Side-chain substitutions in a minibinder against a DUF3006 protein

The surface covered by this binder consists of several strands and their neighboring loops on a DUF3006 domain-containing protein from Bacillales. It offers a mixture of aromatic, aliphatic and charged side chains to the binder, a three-helix design of 82 residues. All structures and effects on binding are computed, not measured.

The target sequence, which may be one domain of the protein, is: MPQYPRTEQETTLVFDRESNEWTAYSCVPTHVRRIIDIAPVYTVLDRAESGDALAVRATLTAKQVRMVTEPQRRELTDEQRAEIAARLRPKRPSE

The starting binder is: SSMMVRETLESFRSRARETLGGRPLDVERAHAGVRHGNRDAFKAEVFLKRNKGIGDYAEIQRLGAELEALVERLMAAIRRAQ

Predicted starting complex, target first:
């Protein structure tokens, strides 16, 4: 089995303010690979026959986890869309 | 809560022991035991870190260590069956 059932895939991060560290668990494949890549200390909890890590436990420093702002797509009125489209029209050299 | 963590660990212990006693080994159930056991061991670790010396701390610590040992036994049993 190359990965856990999707319904059981999860990532848990717990921050402890006293130690100023994150304690991490994951069995989500992309998160497992990322944690192994960056964690100063980790333990592989399970492996596939291929040798790929299926689950990991790790400690991460405070700076290694960031909550980022998702870029917001602007909702435009029909008038705003038309205005933008008009500005994006390519100009010909005679223009 | 400490009661919910303790009950989770005790439930795992019962299911893991049943799986380990099966002849032949139910390999799919053993794999599920490894997955759920690693998750439950993490929950126990978080509880112990946040609740040092409070309530059922010593019992949860003992159950967590036993759970980790049961996961290792499940992994070994899977290897022998394959």
């Amino acid at each position: 089995m190359p990965q856990y059932p999707r319904t059981e895939q999860e990532t848990t991060l717990v921050f402890d303010r006293e130690s100023n560290e994150w304690t991490a668990y994951s069995c989500v494949p992309t998160h497992v690979r990322r944690i192994i890549d960056i964690a100063p200390v980790y333990t592989v909890l399970d492996r596939a026959e291929s040798g790929d890590a299926l689950a990991v436990r790790a400690t991460l420093t405070a700076k290694q986890v960031r909550m980022v702002t998702e870029p917001q797509r602007r909702e435009l009125t029909d008038e705003q869309r038309a205005e933008i489209a008009a500005r994006l029209r390519p100009k010909r050299p005679s223009e | 809560s400490s009661m919910m963590v303790r009950e989770t660990l005790e439930s795992f212990r019962s299911r893991a022991r049943e799986t380990l006693g099966g002849r032949p080994l139910d390999v799919e159930r053993a794999h599920a035991g490894v997955r759920h056991g690693n998750r439950d061991a993490f929950k126990a670790e978080v509880f112990l870190k946040r609740n040092k010396g409070i309530g059922d701390y010593a019992e949860i610590q003992r159950l967590g260590a036993e759970l980790e040992a049961l996961v290792e036994r499940l992994m070994a049993a899977i290897r022998r069956a394959q």

Each trial makes one substitution in the baseline, meaning the best design so far, and is judged against it.

Trial 1 makes the substitution K49M in helix 2, and the calculation strongly disfavors it. Binder Lys49 donates a hydrogen bond to target Thr23, whereas the methionine variant cannot be placed reliably on the target. Methionine has a similar reach but no charged amino group, which suggests that length alone is not enough here.

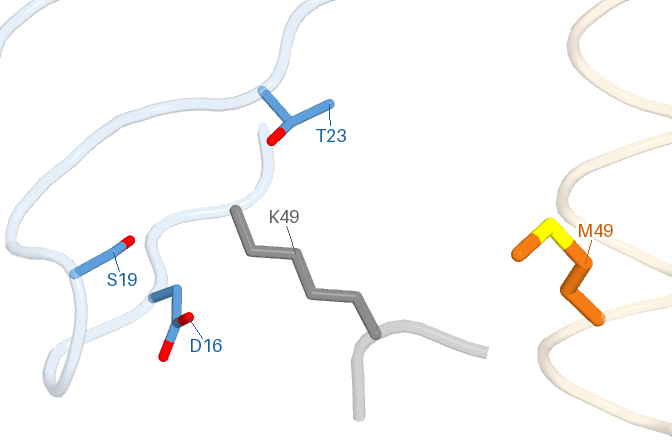
K49M is laid onto the baseline pose near target Asp16, Ser19 and Thr23, with the old side chain gray, the new one orange and target residues blue. The close-ups each come from a single predicted structure, whose polar contacts are dashed; only those that persist from model to model count as bonds in the text.

Trial 2 introduces V34H, also in helix 2, and is strongly disfavored. Binder Val34 rests against target Asp46, but with histidine there is no dependable model of the complex. A larger, more polar ring may fit poorly in a space that accommodates a compact, branched side chain.

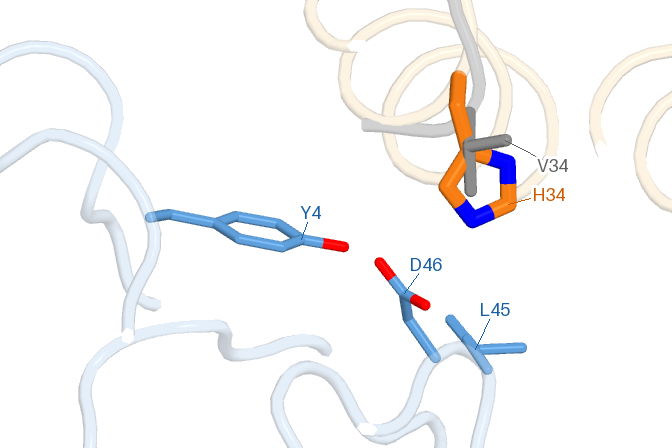
V34H is shown with target Tyr4, Leu45 and Asp46.

In trial 3, R50Y in helix 2 is heavily disfavored by the calculation. Binder Arg50 has no persistent partner on the target in the starting design, yet the tyrosine variant has no convincing bound arrangement. The loss of positive charge may matter, although these contacts do not explain the result.

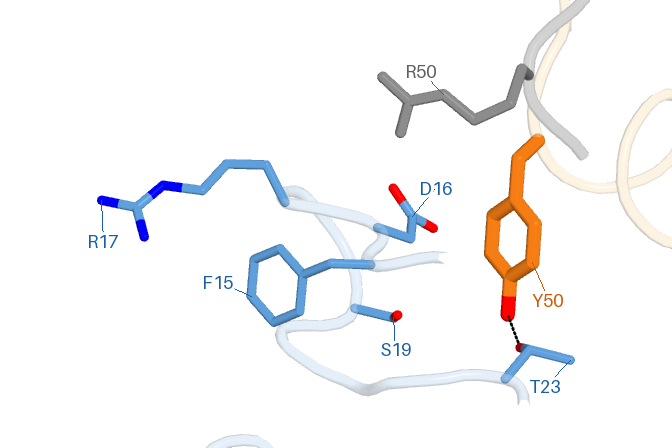
R50Y appears near target Phe15, Asp16 and Arg17.

Trial 4 places M75K in helix 3, and the calculation favors it. Binder Met75 only grazes target Leu45 and Asp46, while Lys75 forms a hydrogen bond to the backbone of target Leu45. An amino group can donate to a backbone carbonyl as methionine's thioether cannot, so the gain plausibly comes from turning a marginal contact into a specific one. M75K joins the baseline.

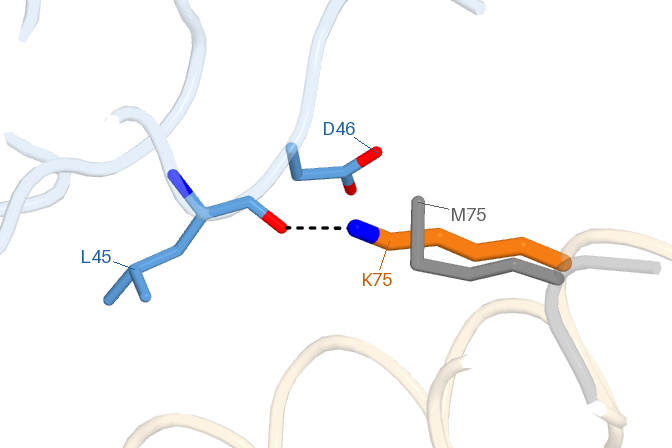
M75K is shown beside target Leu45 and Asp46.

Trial 5, F12L in helix 1, is favored by the calculation. Neither phenylalanine nor leucine keeps contact with the target from this position, and the differences appear along helix 2. Binder His31 now meets target Pro2, binder Arg39 lies against target Tyr25, and binder Val34 exchanges target Asp46 for Met1. The smaller hydrophobic residue may act indirectly, by altering how the helices settle together. The baseline now carries both F12L and M75K.

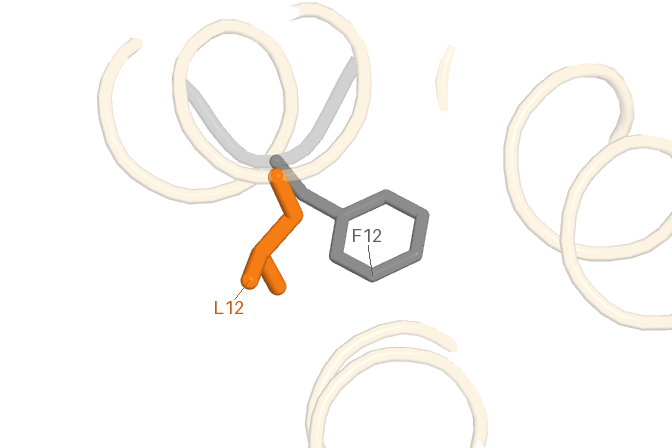
F12L is shown with no target residue near enough to be drawn.

Trial 6 tests F42I in helix 2, which the calculation disfavors. The ring of binder Phe42 spreads across target Thr12, Thr23, Ala24, Tyr25 and Arg57. Isoleucine keeps Tyr25 and Arg57 and reaches target Leu45, but gives up the rest. Binder Glu68 also loses its salt bridge to target Arg57, though binder His36 gains packing against target Glu8. A broad, flat ring probably covers these strands better than a short, branched chain.

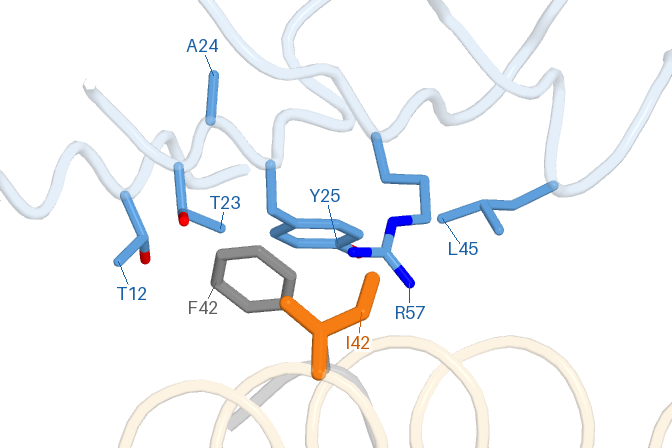
F42I is shown among target Thr12, Thr23, Ala24, Tyr25, Leu45 and Arg57.

The substitution in trial 7, R35T in helix 2, is strongly disfavored. Binder Arg35 lies along target Tyr4 and Pro5 and forms a salt bridge with Glu8, and of these threonine retains only Tyr4. Binder His31 and Val34 also lose their contacts with target Pro2 and Met1, respectively. New contacts elsewhere, including a hydrogen bond from binder Arg50 to the backbone of target Phe15, do not compensate. Threonine appears to lack both the reach and the charge that this site rewards.

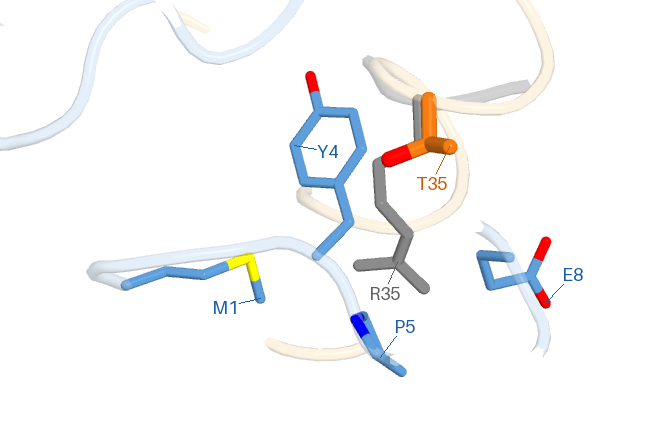
R35T appears with target Met1, Tyr4, Pro5 and Glu8.

Trial 8 makes E45Q in helix 2, and the calculation shows no clear preference. The salt bridge from binder Glu45 to target Arg57 becomes a hydrogen bond from the neutral amide. Meanwhile binder Lys49 gains packing and a salt bridge with target Asp16, and a hydrogen bond to target Ser19. Either the negative charge is dispensable or these gains offset its loss. The baseline keeps Glu45.

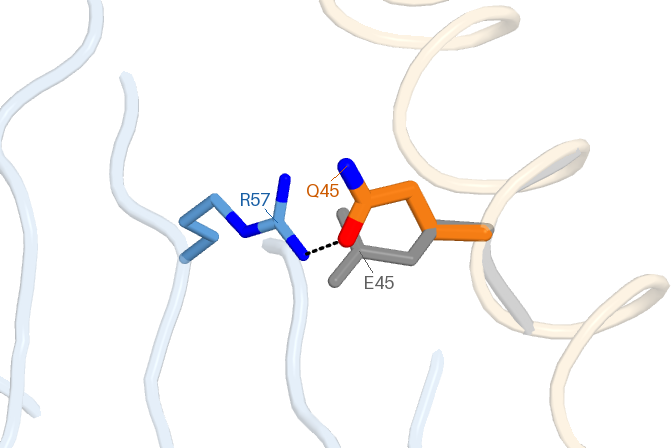
E45Q is shown opposite target Arg57.

In trial 9, the calculation strongly disfavors N38F in helix 2. Binder Asn38 both touches target Leu45 and hydrogen-bonds to its backbone. Phenylalanine preserves the packing, but its side chain cannot make that bond. Binder His31 also parts from target Met1 and Pro2, and binder Val34 from Met1, so the penalty may combine a lost polar anchor with disturbance from the bulky ring.

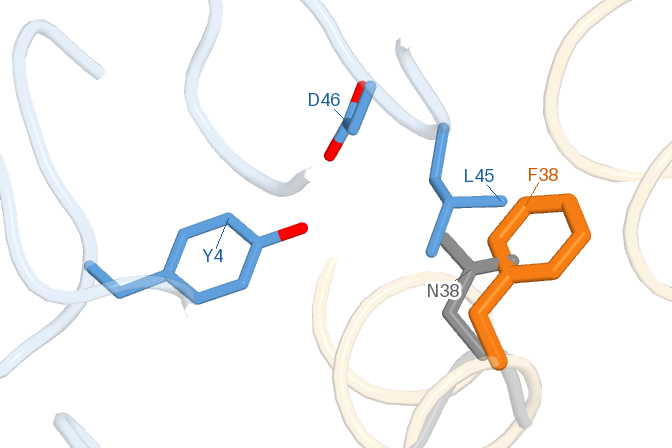
N38F is shown with target Tyr4, Leu45 and Asp46.

Trial 10 introduces R50L and is heavily disfavored. In the present baseline, binder Arg50 forms a salt bridge with target Asp16, which leucine cannot do, and the variant yields no trustworthy complex. Tyrosine also removes the charge, so both results fit a preference for a positive residue. This particular bridge may not be the whole explanation, since it is not a steady feature of the starting design.

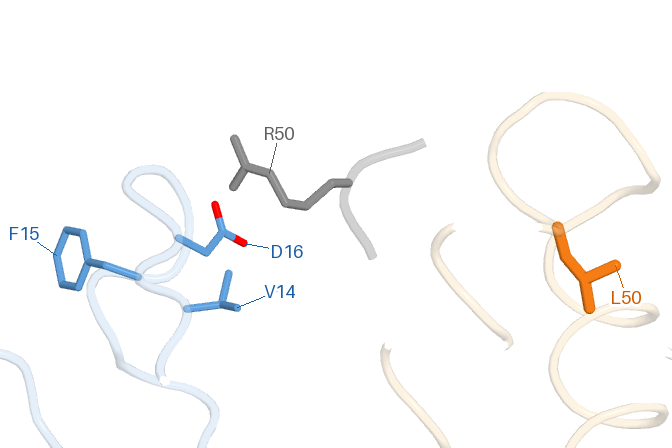
R50L is laid onto the baseline pose near target Val14, Phe15 and Asp16.

Trial 11, E45L, is neither favored nor disfavored. The binder's new leucine rests against target Arg57, replacing the salt bridge made by glutamate. Arginine offers a hydrocarbon stem as well as a charged tip, so nonpolar contact may serve about as well as charge pairing. The substitution is not carried forward.

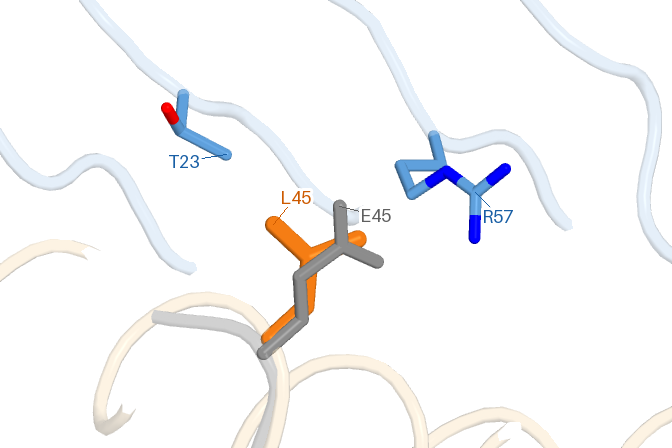
E45L appears beside target Arg57.

With E45M in trial 12, the calculation is essentially indifferent. Methionine likewise trades the salt bridge for packing against target Arg57. Acidic, amide and hydrophobic side chains thus perform similarly at binder position 45, perhaps because each finds some way to meet the same arginine. Glu45 stays in the baseline.

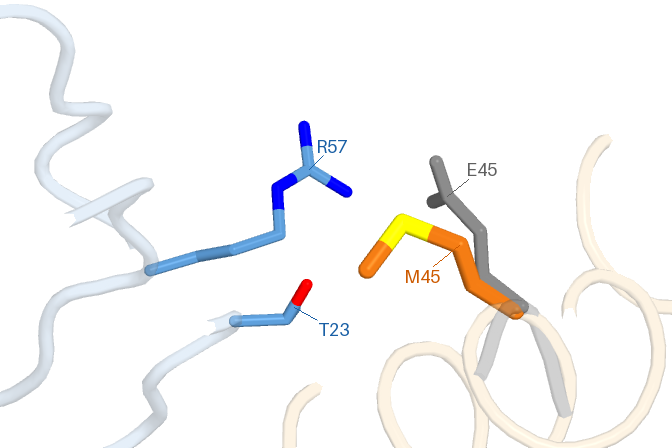
E45M is shown next to target Arg57.

Trial 13 applies V34H to the present baseline, where it is strongly disfavored. Binder Val34 now sits against target Met1 instead of Asp46, but the histidine variant again has no reliable placement. The same outcome with different neighbors supports the inference that this position suits a small, nonpolar side chain.

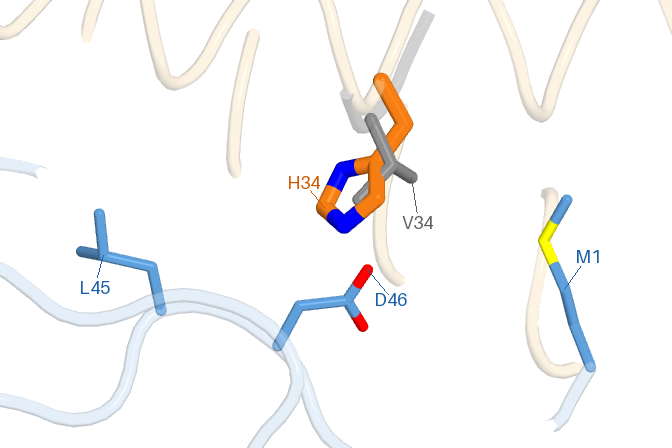
V34H is shown with target Met1, Leu45 and Asp46.

Trial 14 returns to K49M, and the calculation disfavors it by a wide margin. Binder Lys49 only brushes target Thr23 in this baseline, yet replacing it again leaves the bound arrangement uncertain. So faint a contact does not explain so large an effect. Longer-range attraction to nearby target Asp16 is one possibility.

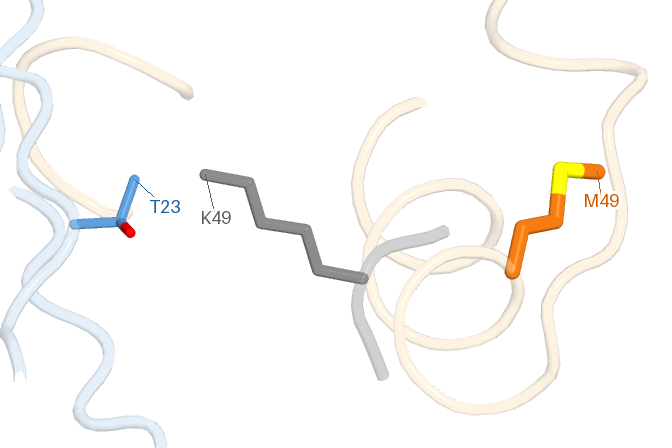
K49M is laid onto the baseline pose beside target Thr23.

In trial 15, R35K is disfavored by the calculation. Like arginine, binder Lys35 touches target Tyr4 and pairs with Glu8. It adds packing and a backbone hydrogen bond at Glu8, along with a salt bridge to target Glu10, but no longer reaches target Pro5. Elsewhere, binder Ile78 meets target Met1 and binder Gln82 loses its hydrogen bond to target Glu49. Keeping the charge may explain why lysine costs less than threonine, while arginine's flat guanidinium group may fit this loop better.

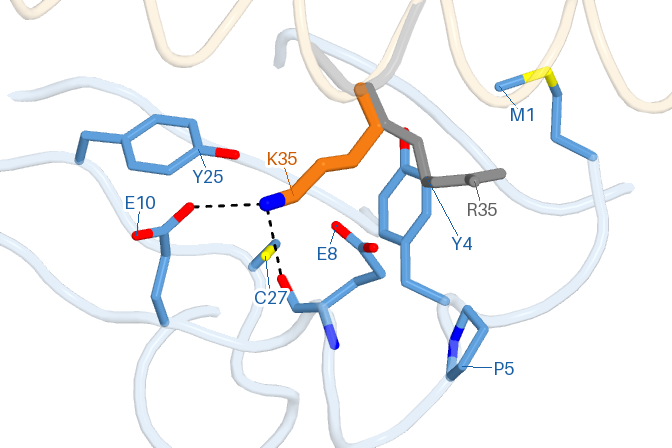
R35K is shown among target Tyr4, Pro5, Glu8 and Glu10.

Trial 16 makes R35N, which is strongly disfavored. Binder Asn35 touches target Tyr4, Glu8 and Glu10 and hydrogen-bonds to Glu8, Glu10 and Tyr25, but lacks arginine's salt bridge and its contact with Pro5. The binder shifts on the target: its His31 and Val34 leave target Met1 and meet Pro5 and Tyr4, respectively, and its Asn38 loses the bond to the backbone of target Leu45. The short, neutral side chain seems to make its new bonds at the expense of the wider fit.

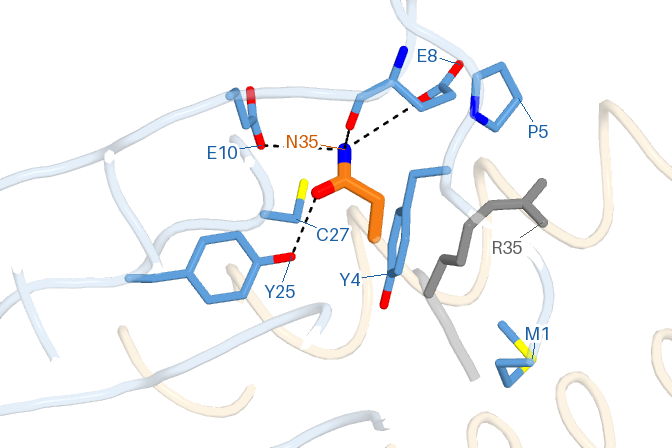
R35N appears with target Tyr4, Pro5, Glu8, Glu10 and Tyr25.

The best design overall carries F12L and M75K. The calculation strongly favors it over the start and predicts its interface with confidence. Its sequence is: SSMMVRETLESLRSRARETLGGRPLDVERAHAGVRHGNRDAFKAEVFLKRNKGIGDYAEIQRLGAELEALVERLKAAIRRAQ

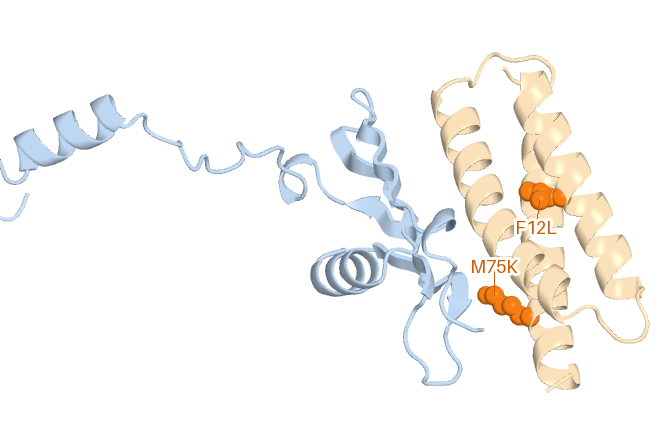
The final complex is shown with the target pale blue, the binder pale orange and the side chains from F12L and M75K as orange spheres.

Against this target, the predictions favor an interface carried by binder helix 2. Facing the target's N-terminal region, they prefer a compact nonpolar residue at binder position 34 and arginine at 35, which combines packing with charge pairing. Over the strands, they prefer a small hydrogen-bonding side chain at 38, an aromatic ring at 42 and positive charges at 49 and 50. Binder position 45 is permissive, accepting glutamate, glutamine, leucine or methionine. Outside this helix, lysine at 75 supplies a hydrogen bond to the target backbone, and leucine at 12 appears to help indirectly.

The changes to avoid, for predicted binding, are bulky rings at binder positions 34 and 38, loss of the ring at 42, uncharged replacements at 49 and 50, and shorter side chains at 35, even when they offer additional hydrogen bonds.